The target is a HicB family antitoxin from a type II toxin-antitoxin system of Pseudomonadota.

Target sequence: MFDYPVTLTPDDGSVLVTFADVPEAITFGINEEDALSKAVDALETGLSFYVDAGKPLPLASQAATGQKTVRPSALELPRLNAYQALTEQGVK

Starting minibinder sequence: SDILDRQIEIFEEMVEQLEESEGYDADELAILVVLLKEAAEQKNKIEEILENEDRSEEEERELKEARNRLKELLVEIHELMREVRENN

This is the structural model for those sequences.
């Protein structure tokens, strides 16, 4: 499943977005709402690094109570699902 | 030297892979390369400023400005990479 826990951290007038499971997915927003919107782009870009490199996608951790999650867009989900199934079977 | 450094390296690898692939818009890829060069310049400026333990108020202001510019660049790169992949 692609619901990745997200951490939003105030950073000097902006909001830093990080994903513990996808260290490559880093971005910033001007506030929480903007940060969550930007988080989708960051997550997709971070996951695409693994796909482009032929690496297994990071597994999504369980979100802590009250922790938000972010998932890839509906356009990207089918590709990511197919890729993950192939890598779980040991086939690229 | 931290999370931001790792992100720049990843973006550089991603852009190199896109440049080797066919079908991506060459103009958009050129913009990505320019943005990455600017991001690397901001990172280097930040590192140089941080080497000075006795930073002046002007140096602290320059550090904050470089960090803010780097944040803006990383956001722009994420957005453009998504557009490049969606248009293909």
């Amino acid at each position: 499943m692609f619901d990745y826990p997200v951490t939003l951290t105030p950073d000097d007038g902006s909001v830093l977005v990080t994903f513990a499971d996808v260290p490559e997915a880093i971005t910033f927003g001007i506030n929480e709402e903007d940060a969550l919107s930007k988080a989708v782009d960051a997550l997709e870009t971070g996951l695409s690094f693994y796909v482009d490199a032929g690496k297994p996608l990071p597994l999504a951790s369980q979100a802590a109570t009250g922790q938000k999650t972010v998932r890839p867009s509906a356009l990207e989900l089918p590709r990511l699902n197919a890729y993950q199934a192939l890598t779980e079977q040991g086939v690229k | 030297s931290d999370i931001l450094d790792r992100q720049i390296e990843i973006f550089e690898e991603m852009v190199e892979q896109l440049e080797e692939s066919e079908g991506y818009d060459a103009d958009e890829l050129a913009i990505l390369v320019v943005l990455l060069k600017e991001a690397a310049e901001q990172k280097n400026k930040i590192e140089e400023i941080l080497e000075n333990e006795d930073r002046s108020e002007e140096e602290e202001r320059e550090l904050k400005e470089a960090r803010n510019r780097l944040k803006e660049l990383l956001v722009e790169i994420h957005e453009l990479m998504r557009e490049v992949r969606e248009n293909n």

All structures and binding effects here are computed, not measured.

## Lys71Ile

Is Lys71Ile predicted to damage binding? In helix 3 of the binder, Lys71 forms a salt bridge with the target's Asp11, hydrogen-bonds to its backbone and to Ser14, and rests against Phe28.

It is; binding suffers, and the mutant cannot be placed reliably. Isoleucine probably fails because it offers neither charge nor side-chain hydrogen bonds. The starting design remains the parent sequence, the best so far.

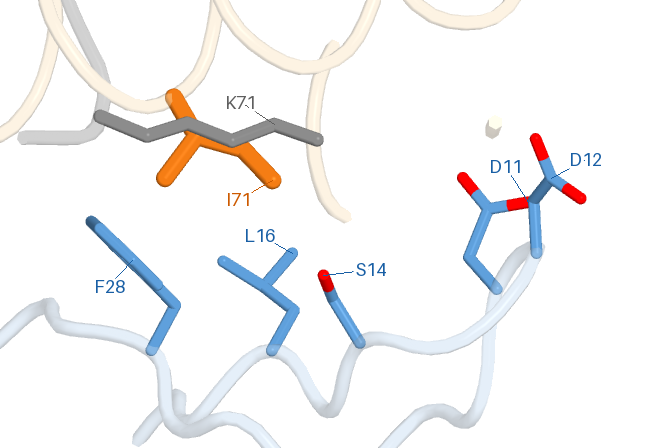
Lys71Ile near the target's Asp11, Ser14 and Phe28, with the old side chain gray, the new one orange and target residues blue. Each close-up shows one of several predicted models, with close polar atoms joined by dashes; the text goes by what most predictions agree on, which may be fewer bonds.

## Met81Ser and Arg82Tyr

Would Met81Ser with Arg82Tyr give a firmer modelled hold? In helix 3, Met81 grazes the target's Thr45, while Arg82 forms salt bridges with its Asp41 and Glu44.

No, a looser one, with no dependable pose. Losing the positive charge beside these acids is a plausible cause, though the mutations are not separated.

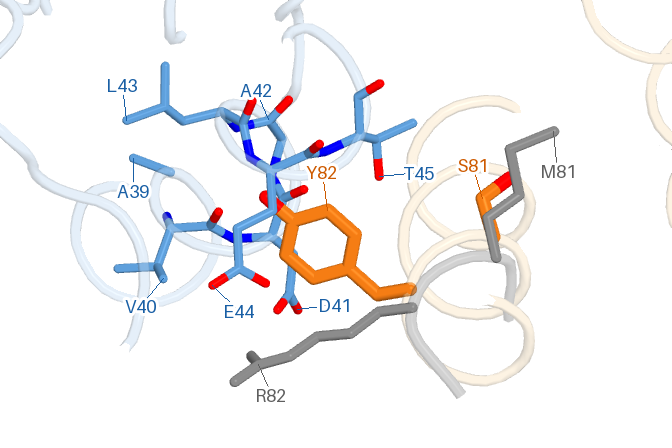
Arg82Tyr and Met81Ser, laid onto the parent's pose, near the target's Asp41, Glu44 and Thr45.

## Lys37Glu and Val75Asp

How do Lys37Glu and Val75Asp affect the computed bound state? Lys37, in helix 2, has no lasting target contact; Val75, in helix 3, lies against the target's Lys38.

It is greatly stabilised, and this mutant becomes the parent sequence. Asp75 forms a salt bridge with the target's Lys38, while Glu37 makes no steady contact. Charge pairing is the likely explanation, although Glu37 may contribute.

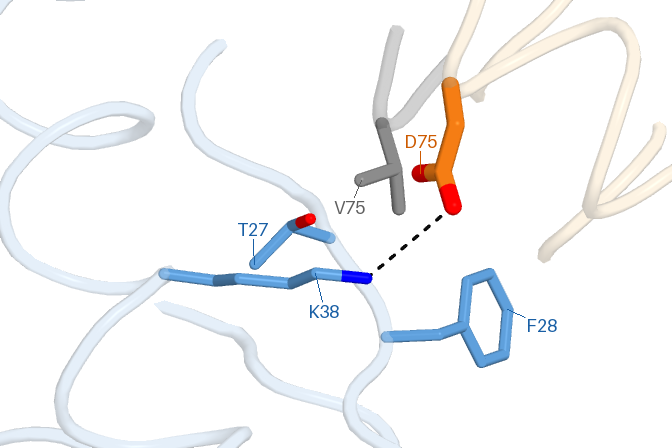
Val75Asp near the target's Thr27, Phe28 and Lys38.

## Val34Ser

Is Val34Ser expected to be deleterious? Val34, in helix 2, makes no steady contact with the target.

Yes, predicted binding weakens. Ser34 does not engage the target either, and the binder's Ile3 even gains contact with the target's Thr18, so the contacts leave the loss unexplained.

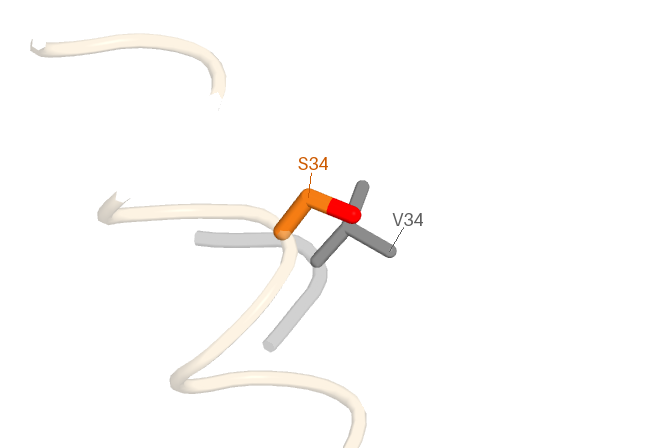
Val34Ser, with no target residue close enough to draw.

## Ile3His and Arg67Phe

What affinity change is expected from Ile3His with Arg67Phe? Ile3, in helix 1, nestles against the target's Leu16 and Ile26; Arg67, in helix 3, pairs with its Asp11.

A large decrease, and the binding position becomes uncertain. Putting a polar ring on a hydrophobic patch or removing a salt bridge could each be responsible.

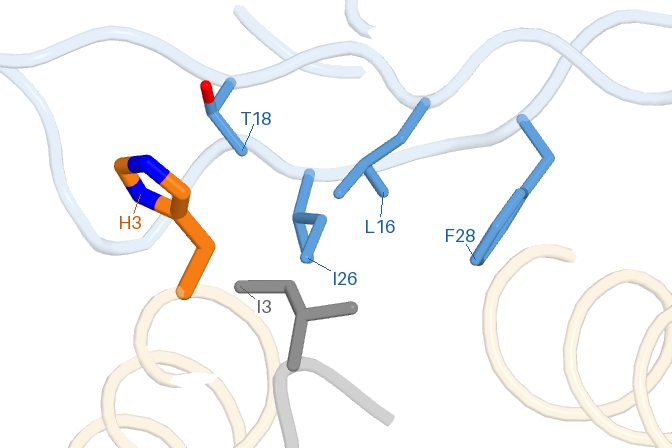
Ile3His near the target's Leu16, Thr18, Ile26 and Phe28.

## Ile3Trp, Gln17Val, Lys64His and Arg85Leu

Is the mutant with Ile3Trp, Gln17Val, Lys64His and Arg85Leu a stronger predicted binder than the parent sequence? Ile3 touches the target's Leu16 and Ile26, Gln17 its Phe49, and Lys64, lightly, its Asp12. Arg85 hydrogen-bonds to the target's Ser48 and pairs with its Asp52.

No, weaker. Trp3 reaches the target's Asp11, Leu16 and Phe28, Val17 and His64 keep similar contacts, and Leu85 trades polar bonds for packing. The binder's Leu4 loses the target's Phe28, and Lys71 loses its salt bridge to Asp11. The bulky tryptophan may crowd both, but its effect is not isolated.

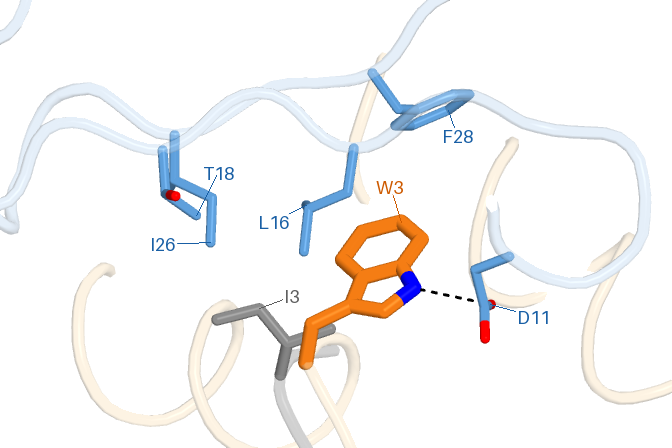
Ile3Trp near the target's Asp11, Leu16, Ile26 and Phe28.

## Met81Ile

Does Met81Ile damage modelled binding? In the current parent sequence, Met81 has no steady target contact.

It doesn't; binding improves, and Ile81 is carried forward. It only brushes the target's Thr45, and the binder's Met14 loses contact with the target's Glu24, so the contacts do not readily explain the gain.

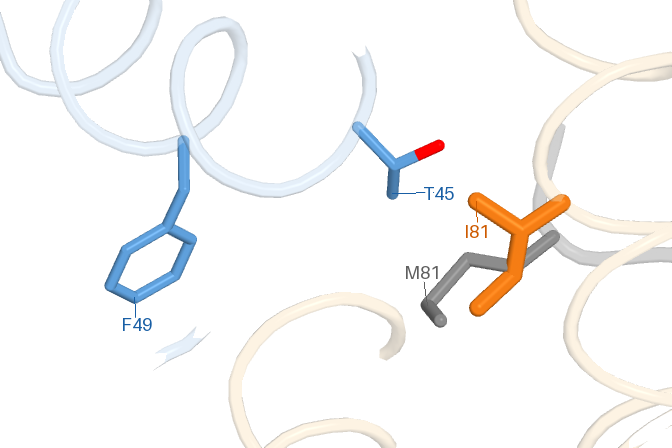
Met81Ile near the target's Thr45 and Phe49.

## Ile10Leu and Glu13Arg

With Ile10Leu and Glu13Arg, would the binder be predicted to hold on more firmly? In helix 1, Ile10 sits against the target's Glu24, and Glu13 against its Phe49.

No, far less firmly, and no trustworthy pose emerges. Either the altered branching at position 10 or the long, positive side chain at 13 might disturb the helix's fit.

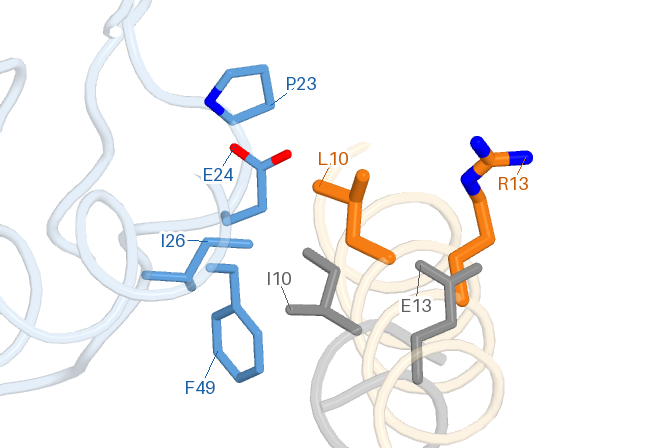
Ile10Leu and Glu13Arg near the target's Glu24, Ile26 and Phe49.

## Ile3Leu

What does Ile3Leu do to the modelled bound state? Ile3 contacts the target's Leu16 and Ile26.

It is strongly destabilised. Leu3 keeps the target's Leu16 but exchanges Ile26 for Thr18. Leucine and isoleucine are isomers, which suggests that this patch needs a particular shape as well as hydrophobicity.

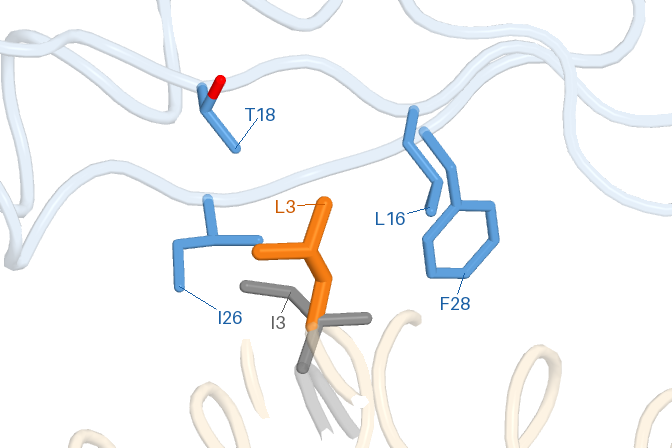
Ile3Leu near the target's Leu16, Thr18 and Ile26.

## Ile3Leu, Glu13Ile, Met14Arg and Arg82Lys

Is combining Ile3Leu, Glu13Ile, Met14Arg and Arg82Lys predicted to be deleterious? Ile3 meets the target's Leu16 and Ile26, Glu13 its Phe49, and Met14 its Thr45 and Phe49. Arg82 bonds with the target's Asp41, Glu44 and Thr45.

Yes, severely. Ile13 and Arg14 retain the target's Phe49, and Arg14 adds bonds to its Ser48 and Asp52, but Lys82 keeps only Asp41 and Leu3 again misses Ile26. Ile3Leu alone is very costly, so the other mutations cannot be judged individually.

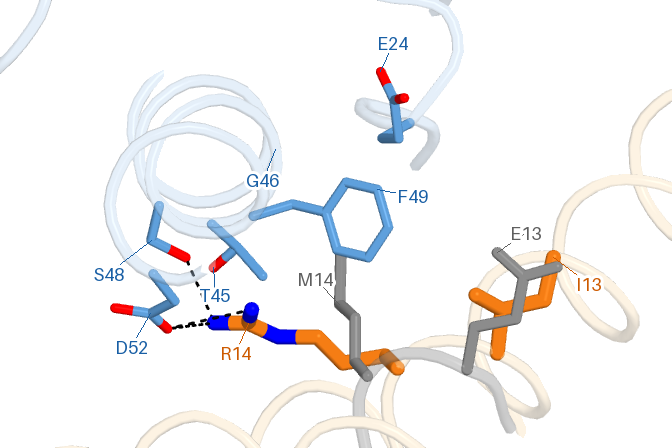
Met14Arg and Glu13Ile near the target's Thr45, Ser48, Phe49 and Asp52.

## Leu4Phe, Glu13Ala, Glu20Gly and Ser21Met

What affinity change is expected from Leu4Phe, Glu13Ala, Glu20Gly and Ser21Met? Leu4 lies against the target's Phe28, and Glu13 against its Phe49. Glu20, ending helix 1, and Ser21, in the following loop, lack steady contacts.

An increase, and all four enter the parent sequence. Phe4 and Ala13 keep the same partners, Gly20 makes no steady contact, and Met21 reaches the target's Asp52. Aromatic packing and less negative charge facing an acidic target may both help, but the credit cannot be divided.

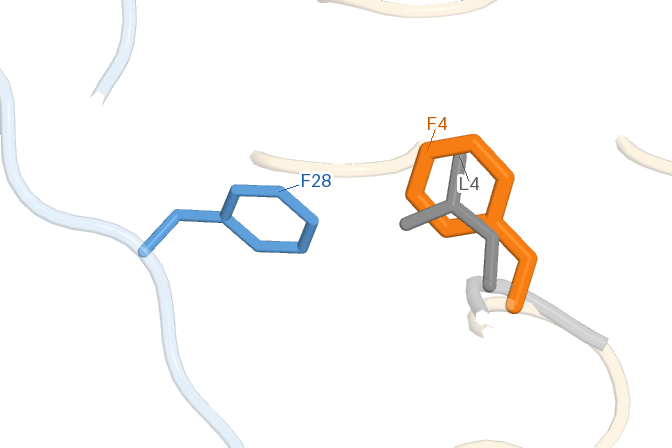
Leu4Phe beside the target's Phe28.

## His78Arg and Asn88Gln

Do His78Arg and Asn88Gln make a stronger predicted binder? His78, in helix 3, fits against the target's Asp41, Ala42 and Thr45, hydrogen-bonding to the last. The terminal Asn88 has no steady partner.

No, an equivalent one, so the parent sequence stays. Arg78 keeps the packing and hydrogen-bonds to the target's Thr27 instead; Gln88 remains unengaged. Gains and losses elsewhere may roughly cancel.

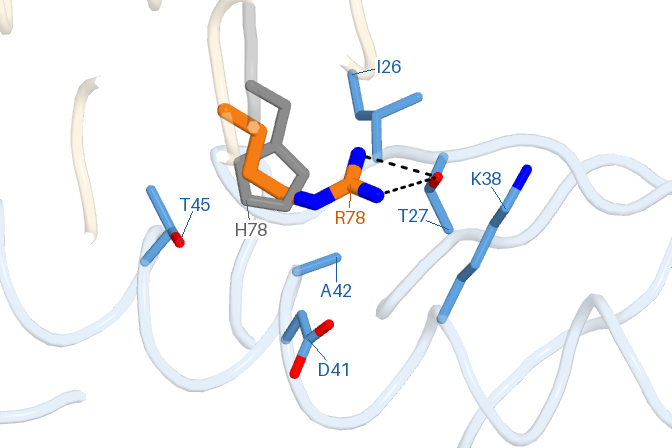
His78Arg near the target's Thr27, Asp41, Ala42 and Thr45.

## Ile3Ser and Phe4Lys

Do Ile3Ser and Phe4Lys damage computed binding? Ile3 and Phe4 together cover the target's Leu16, Ile26 and Phe28.

They do, badly, leaving no reliable bound arrangement. A small polar residue and a charged one are probably poor partners for this hydrophobic surface.

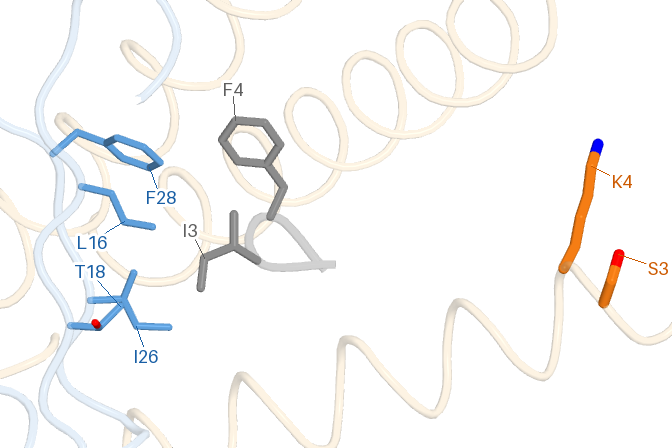
Ile3Ser and Phe4Lys, laid onto the parent's pose, near the target's Leu16, Ile26 and Phe28.

## Ile3Val, Phe4Ile, Asp75Gln and Arg82Pro

Would Ile3Val, Phe4Ile, Asp75Gln and Arg82Pro tighten the predicted grip? Ile3 and Phe4 cover the target's Leu16, Ile26 and Phe28; Asp75 pairs with its Lys38, and Arg82 with its Asp41 and Glu44.

No, it loosens greatly, and the placement is doubtful. Smaller hydrophobic side chains, lost charges and a proline inside helix 3 are all plausible culprits.

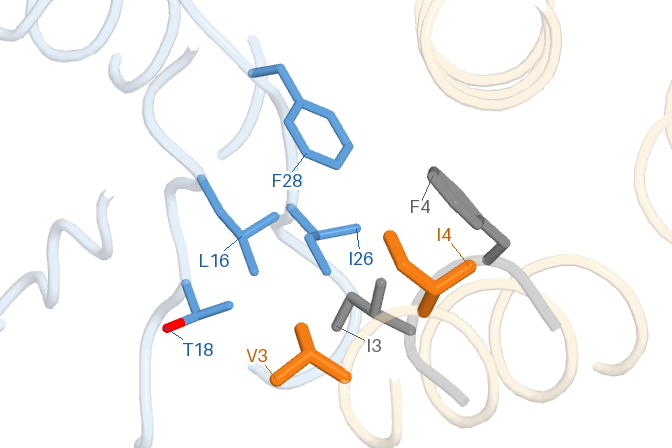
Ile3Val and Phe4Ile near the target's Leu16, Ile26 and Phe28.

## Ala26Gln

How does Ala26Gln affect the computed bound state? The binder's Ala26, in helix 2, has no lasting target contact.

It is essentially unaltered, and the mutation is not kept. Gln26 also stays clear of the target, which probably explains the tolerance.

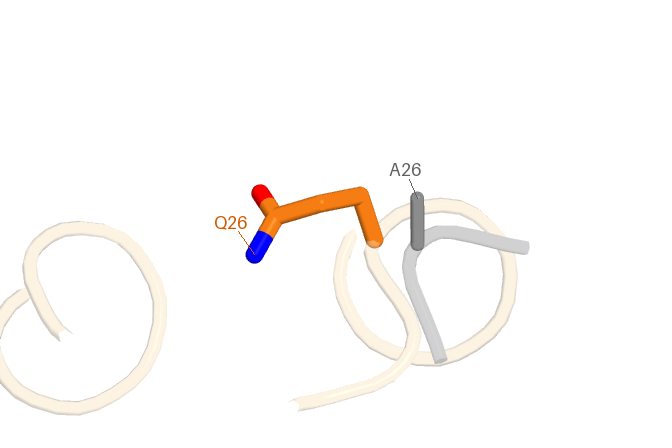
Ala26Gln, with no target residue near enough to show.

## Arg6Ile, Lys64Met, Arg67Ile and Lys71Arg

Are Arg6Ile, Lys64Met, Arg67Ile and Lys71Arg together expected to be deleterious? Arg6 leans on the target's Ile26, while Lys64, Arg67 and Lys71 form salt bridges across its Asp11 and Asp12. Lys71 also contacts the target's Ser14 and Phe28.

Yes, strongly, and no convincing pose is found. Arg71 preserves a charge, but removing those at 64 and 67 may leave the acidic pair poorly matched. No single mutation can be blamed.

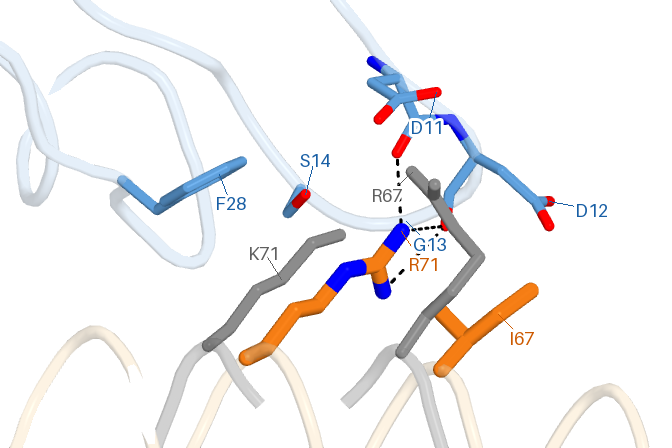
Lys71Arg and Arg67Ile near the target's Asp11, Asp12, Ser14 and Phe28.

## Asp75Asn

What affinity change is expected for Asp75Asn? Asp75 forms a salt bridge with the target's Lys38.

A decrease. Asn75 merely skims the target's Thr27, Phe28 and Lys38. Asparagine is nearly the same size as aspartate but neutral, so the charge itself appears to matter.

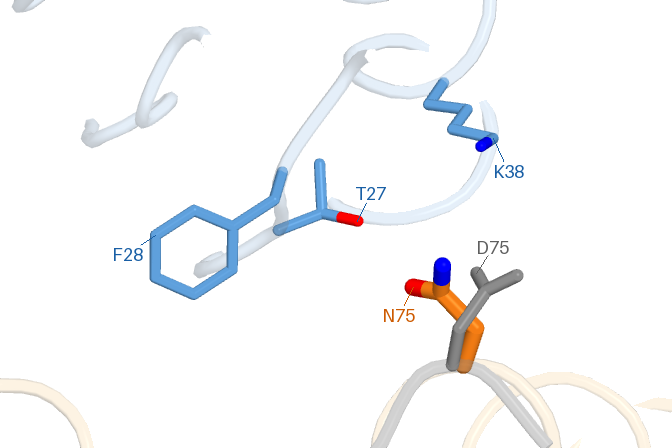
Asp75Asn near the target's Thr27, Phe28 and Lys38.

## Glu12Gln and Val34Ser

Is the mutant with Glu12Gln and Val34Ser a stronger predicted binder? Neither Glu12, in helix 1, nor Val34 touches the target steadily.

No, it is about equal, and neither mutation is kept. The new residues make no steady contacts either. Val34Ser alone weakened predicted binding in an earlier parent sequence; Glu12Gln or the intervening mutations may offset that, but the contacts do not show how.

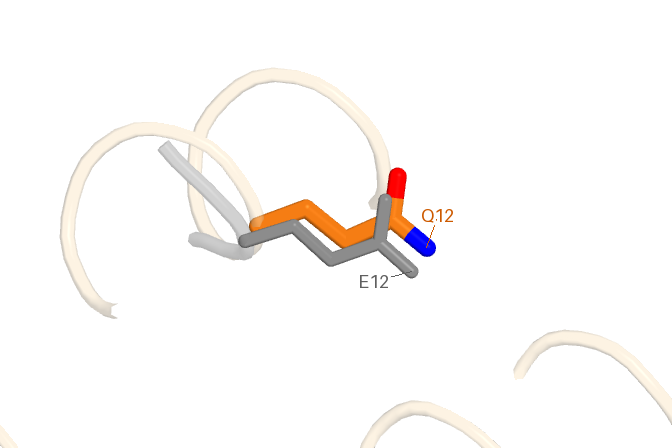
Glu12Gln, with no target residue close enough to appear.

## Gln7Arg and His78Gln

Are Gln7Arg and His78Gln predicted to damage binding? Gln7, in helix 1, rests on the target's Ile26 and hydrogen-bonds to its backbone. His78 touches the target's Asp41 and Ala42 and hydrogen-bonds to its Thr45.

They are; binding suffers. Arg7 keeps the target's Ile26 and adds a bond to its Thr27, while Gln78 loses Asp41 and the Thr45 hydrogen bond. Arg78 also lacked that bond without evident cost, so lost packing or Arg7 itself may matter more.

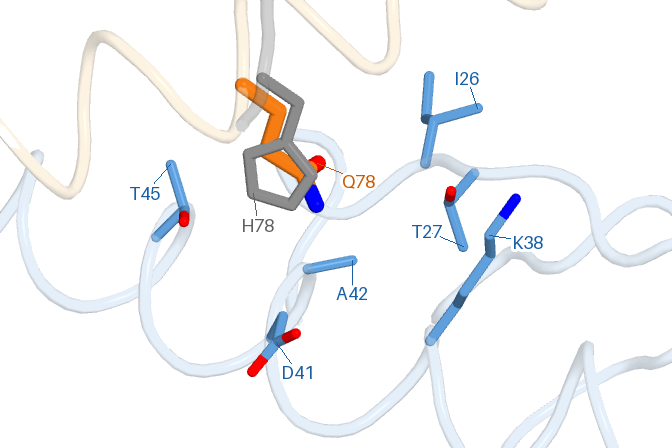
His78Gln near the target's Asp41, Ala42 and Thr45.

## The resulting design

The best design carries Leu4Phe, Glu13Ala, Glu20Gly, Ser21Met, Lys37Glu, Val75Asp and Met81Ile. It is predicted to bind far better than the start, with a confidently modelled interface.

Final sequence: SDIFDRQIEIFEAMVEQLEGMEGYDADELAILVVLLEEAAEQKNKIEEILENEDRSEEEERELKEARNRLKELLDEIHELIREVRENN

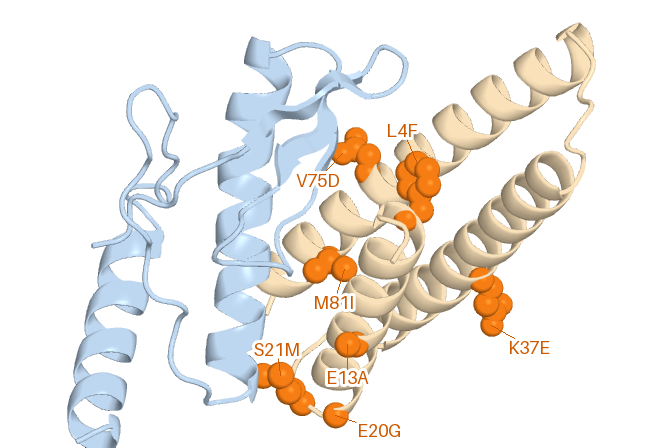
The whole final complex, with the target pale blue, the binder pale orange and side chains that differ from the start as orange spheres.

## What does this target want from a binder?

On helix 1, the predictions favor hydrophobic cover for the target's Leu16, Ile26 and Phe28: isoleucine specifically at binder position 3, and phenylalanine or leucine at 4. The binder's Gln7 bonds to the target's Ile26 backbone, and its Ala13, Met14 and Gln17 surround the target's Phe49, though none of these is tested alone.

On helix 3, they favor complementary charges. The binder's Lys64, Arg67 and Lys71 face the target's Asp11 and Asp12; Asp75 meets its Lys38; Arg82 meets its Asp41 and Glu44; and Arg85 meets its Asp52. Single mutations support the choices at 71 and 75, while evidence for the rest comes from combinations. Histidine or arginine appears acceptable at 78, and isoleucine is preferred to methionine at 81.

The predictions argue against neutralising these charges, putting polar residues on the hydrophobic patch, or assuming that a swap as conservative as isoleucine to leucine is harmless.